Student: The target is a SpoIIAA-like protein from Pontibacter.

Target sequence: MGTAESSGVSAKEVLRNDFVVVRYAEADSLLLIDWNRQIEPEERQAAFLWCIQFSVDEQVKNWLINDEEIFIITSEEREWVSHTFTRLAAEAGIRKVAVFVPEDFYSGLQTLTDFTQDAQEIYRQFGVTEHEVFTDYSMALIWLRSSTEV

Starting minibinder: SDEELAEAVREIVRYIVENSRDAEEAFEALEPVFEALEESGNPELMVGALQAMMRYASDKLLIKMGPYMLRLARRLDPEQLQRVGEVKREYN

The predicted pose of the binder on its target:
């Protein structure tokens, strides 16, 4: 879990439990969400809702979600993300959500691919949040940092 | 042959899944099996185990076994992963 540190991101830990570590990179207005293991639907909801509230409180605009420990996303999870979370993220003012998935899993395990593409279409309907999937963590960071207020 | 061994692994995983009372009992039985498969270093056995999990395991069991399945999947090349991804889930 040293990907953010090896990429030169300065972040502090703001949440840790047995299934997730969330770090906040204030200079980048960025939450780094790293799953420690395969999670249950309730765990995803709890973490995302916590991160939404944190994002409102601290005016966080960008998320990078590291899905490298995720093997299966259930129908319940996909439905909640696509219809509830996506709306909440847009209402919270989140501008960019990047998801990191290792390349070999992305090409071979359609479960993660379908989930991500479905969410991308719904984000476009709201017009606030951009969503992209990356198989290169550094490229995700470059994309997230390309957003300027100037 | 590796194909025969992979079939044997699929049947072992299937047996555990179908004869366990719940996902917790299946998980406890499968954990040492997956550790042994990882130690074996034989990707065909790993493909067999993953195929059986994808086909027969409940969502709850897949969630519990996720870390072990990911460790095996990381040992596989894209063609082997595709063989796992092609398996259709059976509903119990």

Tutor: All the structures and binding effects we discuss are computed predictions, not measurements.

Student: What do the binder mutations M69F, R74K and L81R do?

Tutor: Together they are predicted to diminish binding. In the starting design, M69 rests on the target's F71 and L81 on its D104 and F105. Binder R74 touches that same F105, forms a salt bridge with target E69 and hydrogen-bonds to the backbone of target E68. The variant has no reliable bound structure, so the loss is hard to assign. The starting design remains our working design.

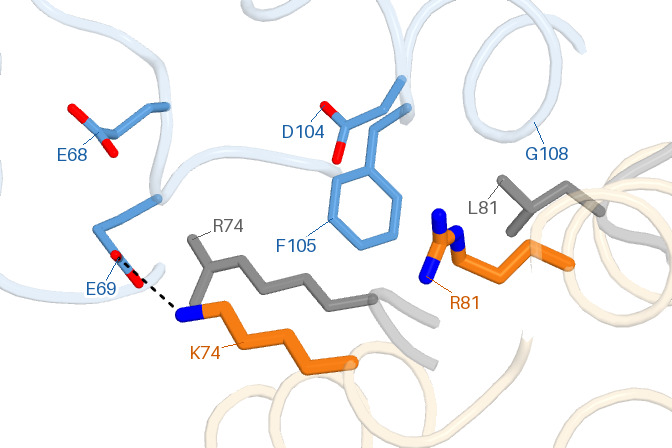
L81R and R74K near target E68, E69, D104 and F105, with old side chains gray, new ones orange and target residues blue. The close-ups each come from a single predicted structure, whose polar contacts are dashed; the description keeps to bonds found in a majority of the models.

Student: What about M69L with K88M?

Tutor: This pair is predicted to boost binding and becomes the working design. Leucine keeps methionine's contact with target F71, and position 88 makes no consistent target contact before or after. A less flexible leucine may settle more easily against the ring, but the contacts don't reveal which mutation helps.

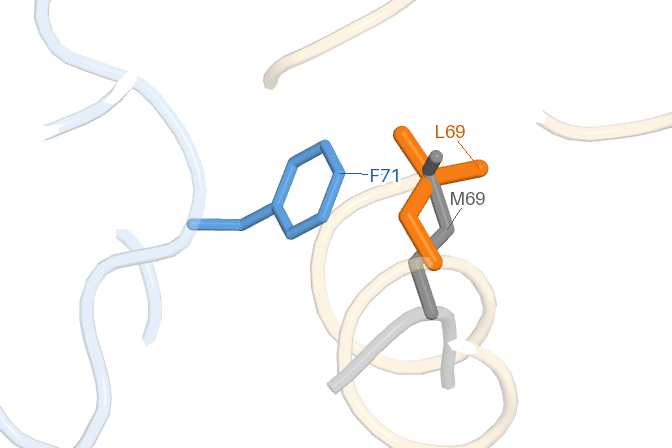
M69L beside target F71.

Student: And D59Q with A73N?

Tutor: They are predicted to diminish binding sharply, so we drop them. Binder D59 lies against target T74, and A73 against target F105. The variant cannot be placed with confidence. A larger, polar asparagine may fit poorly against the aromatic ring, though glutamine could also be responsible.

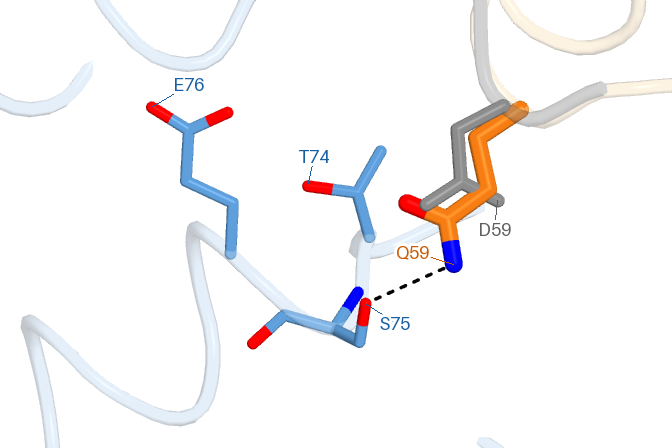
D59Q near target T74, S75 and E76.

Student: How does L50I with G66V fare?

Tutor: A large drop in binding is predicted, and neither is kept. Binder L50 has no regular target contact, while G66 just grazes the target's Q38 and F71. Glycine leaves room that a branched valine would fill, so crowding is plausible, but the variant's placement is too uncertain to confirm it.

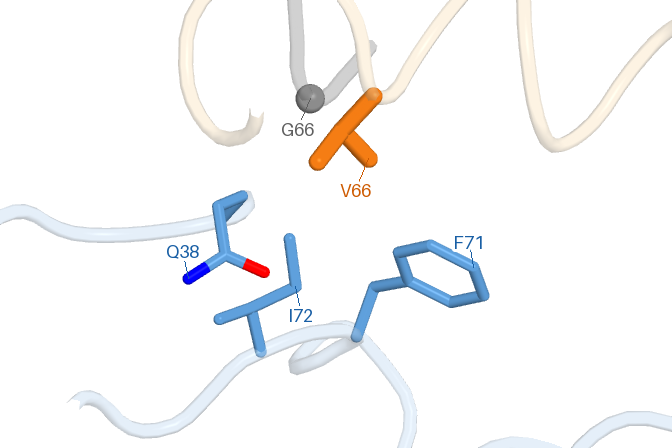
G66V near target Q38, F71 and I72.

Student: Suppose we combine V17I and L69M.

Tutor: That is predicted to diminish binding, so the working design stands. Position 17 stays off the interface, and the restored methionine touches target F71 as leucine does. This fits a preference for leucine at binder position 69, although both comparisons include another mutation.

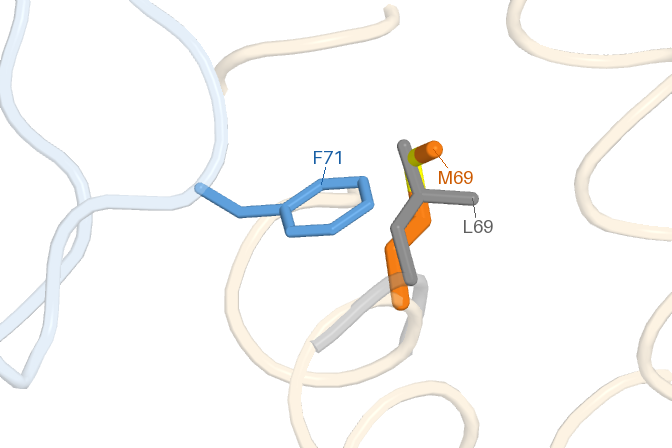
L69M beside target F71.

Student: What does A49G do alone?

Tutor: It is predicted to boost binding, and we carry it forward. Neither alanine nor glycine here in the binder's third helix has a lasting target contact, so the contacts don't explain the gain. Removing a methyl group might let the helices settle differently.

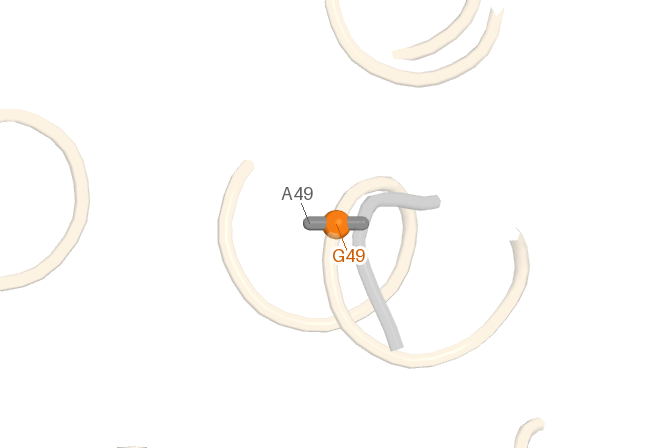
A49G, with no target residue close enough to be drawn.

Student: How about R10E, L62K and I63L?

Tutor: The predictions have these boosting binding, and all three join the working design. Position 10 is off the interface. K62 lies on target I72 as leucine did, presumably using the hydrocarbon part of its chain. Where I63 touched the target's E40 and T74, L63 also reaches Q38, P41 and I72.

Nearby, binder M54 shifts from target F71 to I72, L69 adds target I72, and A73 adds target F71. Leucine's broader fit is an appealing explanation, but the three mutations arrive together.

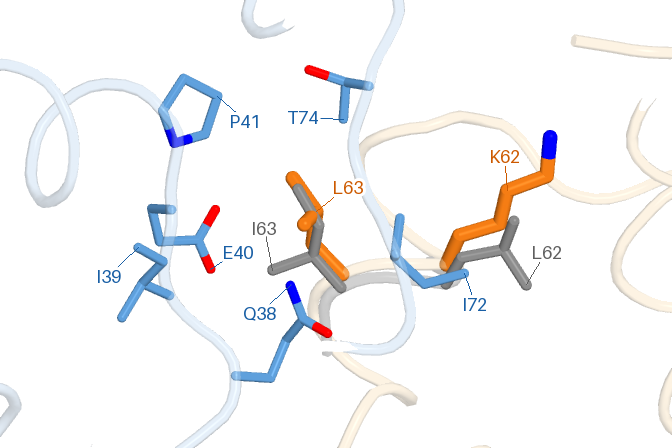
I63L and L62K near target Q38, E40, P41, I72 and T74.

Student: What happens with M88E and N92D?

Tutor: They are predicted to diminish binding greatly and are discarded. Binder M88, which now brushes the target's F71, L109 and T111, becomes a glutamate hydrogen-bonded to T111. Position 92 goes from skimming the target's I73, S75 and R78 to a salt bridge with R78. However, binder R89 loses its salt bridge to target D114. That loss, and the cost of placing a charge near nonpolar residues, may outweigh the new bonds.

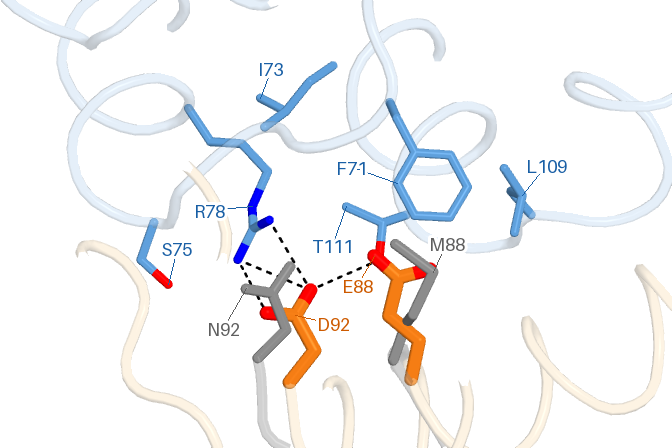
N92D and M88E near target F71, S75, R78, L109 and T111.

Student: And R74L by itself?

Tutor: Binding is predicted to diminish steeply, so arginine stays. Leucine might still cover target F105, but it can supply neither the salt bridge to target E69 nor the hydrogen bond to the backbone of target E68. No dependable complex emerges, which suggests that this acidic patch needs arginine's polar end.

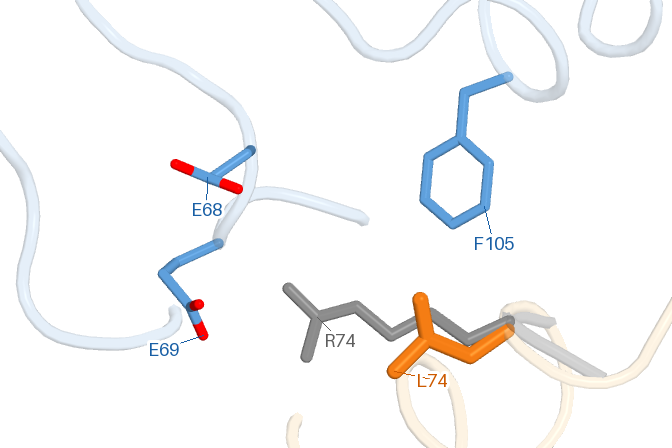
R74L laid onto the earlier design's pose, near target E68, E69 and F105.

Student: What about R74E together with L76E?

Tutor: This variant is predicted to diminish binding severely and is set aside. Binder R74 pairs with target E69, and L76, in a loop, lightly touches target D104. Each glutamate would bring negative charge toward an acidic residue. Repulsion is a reasonable inference, though the bound arrangement is unresolved.

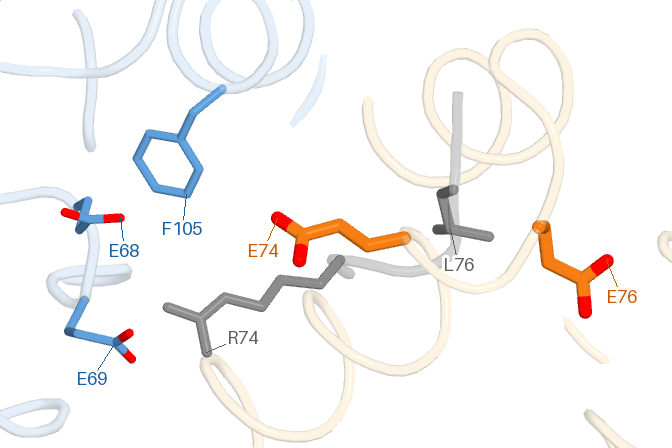
R74E and L76E, with target E68, E69 and F105.

Student: What comes of L63R, L69Y and L81N?

Tutor: A major loss of binding is predicted, so the leucines remain. L63 fits among the target's Q38, E40, P41, I72 and T74. L69 covers its F71 and I72, and L81 its D104, F105, G108 and L109. Added charge, bulk or polarity could each spoil such packing, and with no trustworthy model of the complex we can't separate them.

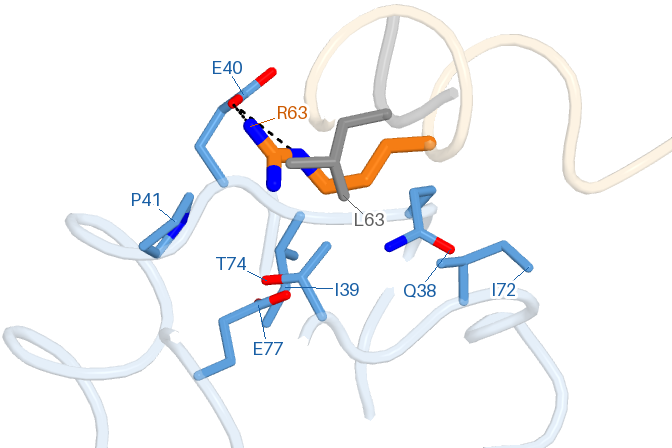
L63R near target Q38, E40, P41, I72 and T74.

Student: How does L70K do?

Tutor: It is predicted to diminish binding substantially, and we leave it out. Binder L70 rests against the target's E69, F71 and F105. Lysine forms a salt bridge with E69 but gives up that packing. Binder L50 and L69 also lose contact with target F71 and I72 respectively, and R74 loses its backbone hydrogen bond. The charge pair apparently cannot make up for uncovering the aromatic rings.

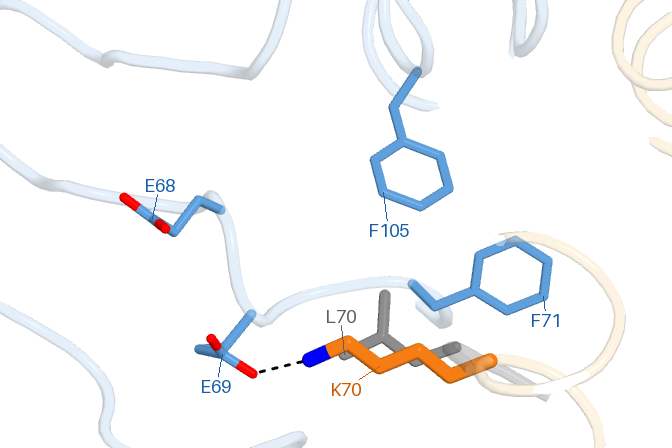
L70K near target E68, E69, F71 and F105.

Student: And M88L?

Tutor: That mutation is predicted to diminish binding markedly, so methionine stays. Leucine still grazes the target's L109 and T111 but no longer reaches F71. Binder L81 also slips off target G108 and L109, and Q82 loses its backbone-to-backbone hydrogen bond with that glycine. Methionine's longer, unbranched chain may be what lets the binder's fifth helix sit properly.

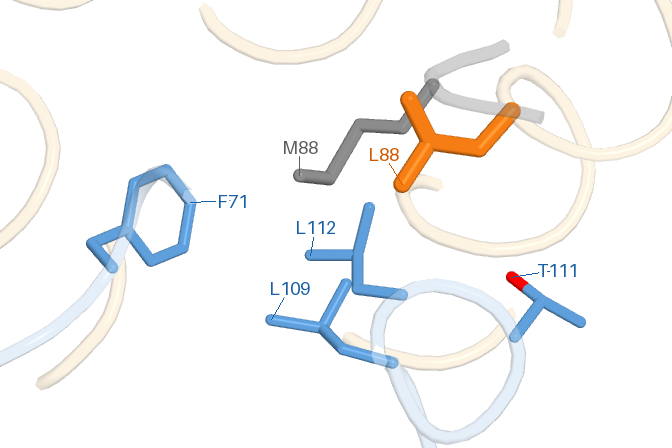
M88L near target F71, L109, T111 and L112.

Student: What do L63I and N92R do?

Tutor: They are predicted to diminish binding and aren't adopted. Isoleucine loses leucine's contacts with target Q38 and I72. R92 makes a salt bridge with target D114 but sits near the like charge of target R78. Binder R89 trades its own bridge to D114 for a hydrogen bond to target Q110, and binder P78 leaves target D104. Reduced packing and repulsion could both contribute.

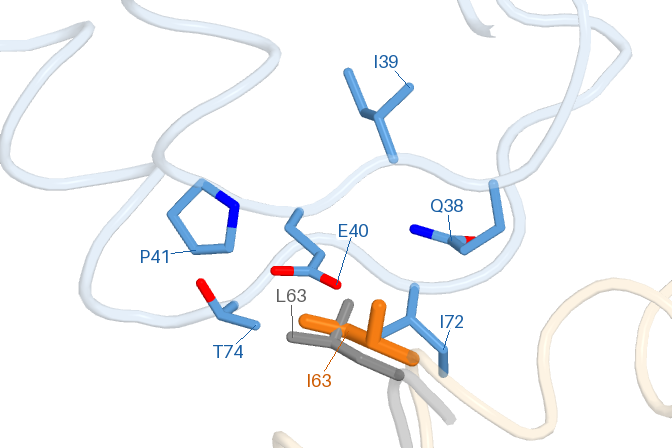
L63I near target Q38, E40, P41, I72 and T74.

Student: Consider D59N with Q82S.

Tutor: These too are predicted to diminish binding, leaving the working design unchanged. N59 still touches target T74, and S82 keeps the hydrogen bond to target G108, which uses only backbone atoms. Binder L63 loses contact with target T74, but otherwise the contacts offer little explanation.

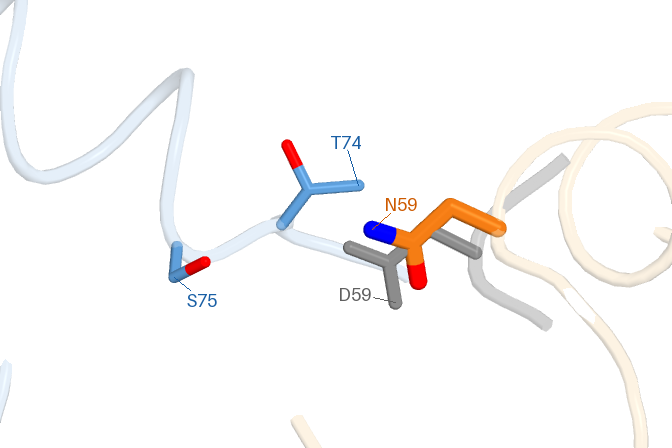
D59N near target T74 and S75.

Student: What about L81A and G85E?

Tutor: The prediction is for greatly diminished binding, so we keep neither. Alanine only skims the target's D104 and S107, giving up leucine's broad packing. Binder G85 lies close to target G108, L109 and T111, whereas glutamate presses on target S107 and Q110. Binder R74, P78 and Q82 lose contacts with target F105, D104 and G108 respectively. Shrinking one side chain while enlarging another may shift the helix.

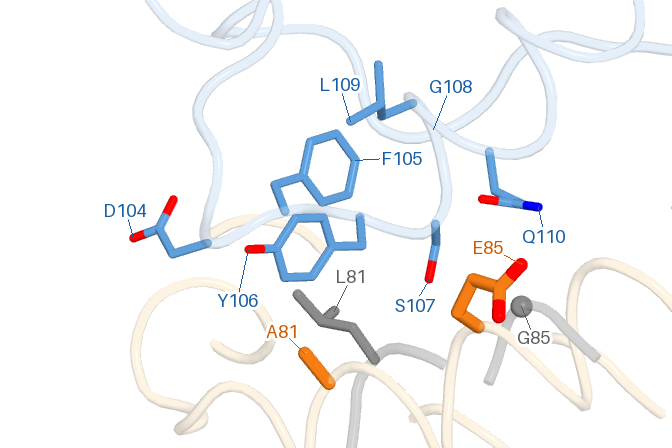
L81A and G85E near target D104, F105, S107, G108, L109 and Q110.

Student: How do L50I and L70R fare?

Tutor: They are predicted to boost binding strongly, and both enter the working design. I50 touches target F71, as L50 does by this stage. R70 preserves leucine's packing on the target's E69, F71 and F105 and adds a hydrogen bond to the E68 backbone. Binder R74 gives up its bonds to target E68 and E69, instead forming a salt bridge with target D104 and touching P102. Binder P67 gains target Q38, while L69 loses target I72.

Unlike lysine, arginine has a flat end group, which may let it cover the rings while donating a hydrogen bond. Still, L70R never appears without L50I, so the credit belongs to the pair.

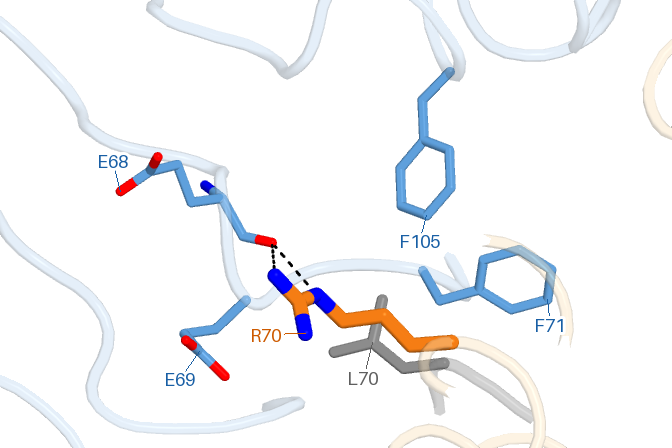
L70R near target E68, E69, F71 and F105.

Student: Which design comes out best overall?

Tutor: That one, predicted to bind far better than the start, with a confidently modelled interface. It carries R10E, A49G, L50I, L62K, I63L, M69L, L70R and K88M.

Final sequence: SDEELAEAVEEIVRYIVENSRDAEEAFEALEPVFEALEESGNPELMVGGIQAMMRYASDKLKLKMGPYLRRLARRLDPEQLQRVGEVMREYN

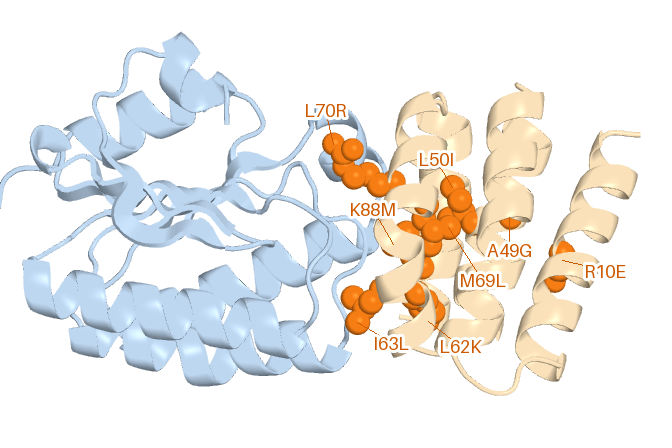
The final complex, with the target pale blue, the binder pale orange and side chains that differ from the start as orange spheres.

Student: So what does this target want from a binder?

Tutor: The predictions favor covering its F71 and F105, using binder I50, L69, R70, A73, L81 and a flexible M88. Around the target's I72 and T74, they favor leucine at binder position 63, supported by M54, D59 and K62. They also favor arginines along the acidic edges: R70 at the backbone of target E68, R74 at target D104 and R89 at target D114.

They disfavor leucine at binder positions 74 and 88, and lysine at 70. More tentatively, since these mutations come in groups, avoid enlarging G66, A73 or G85, replacing L81, or putting acids at 74, 76 or 88. A new salt bridge appears to be a poor trade when it costs existing packing or bonds.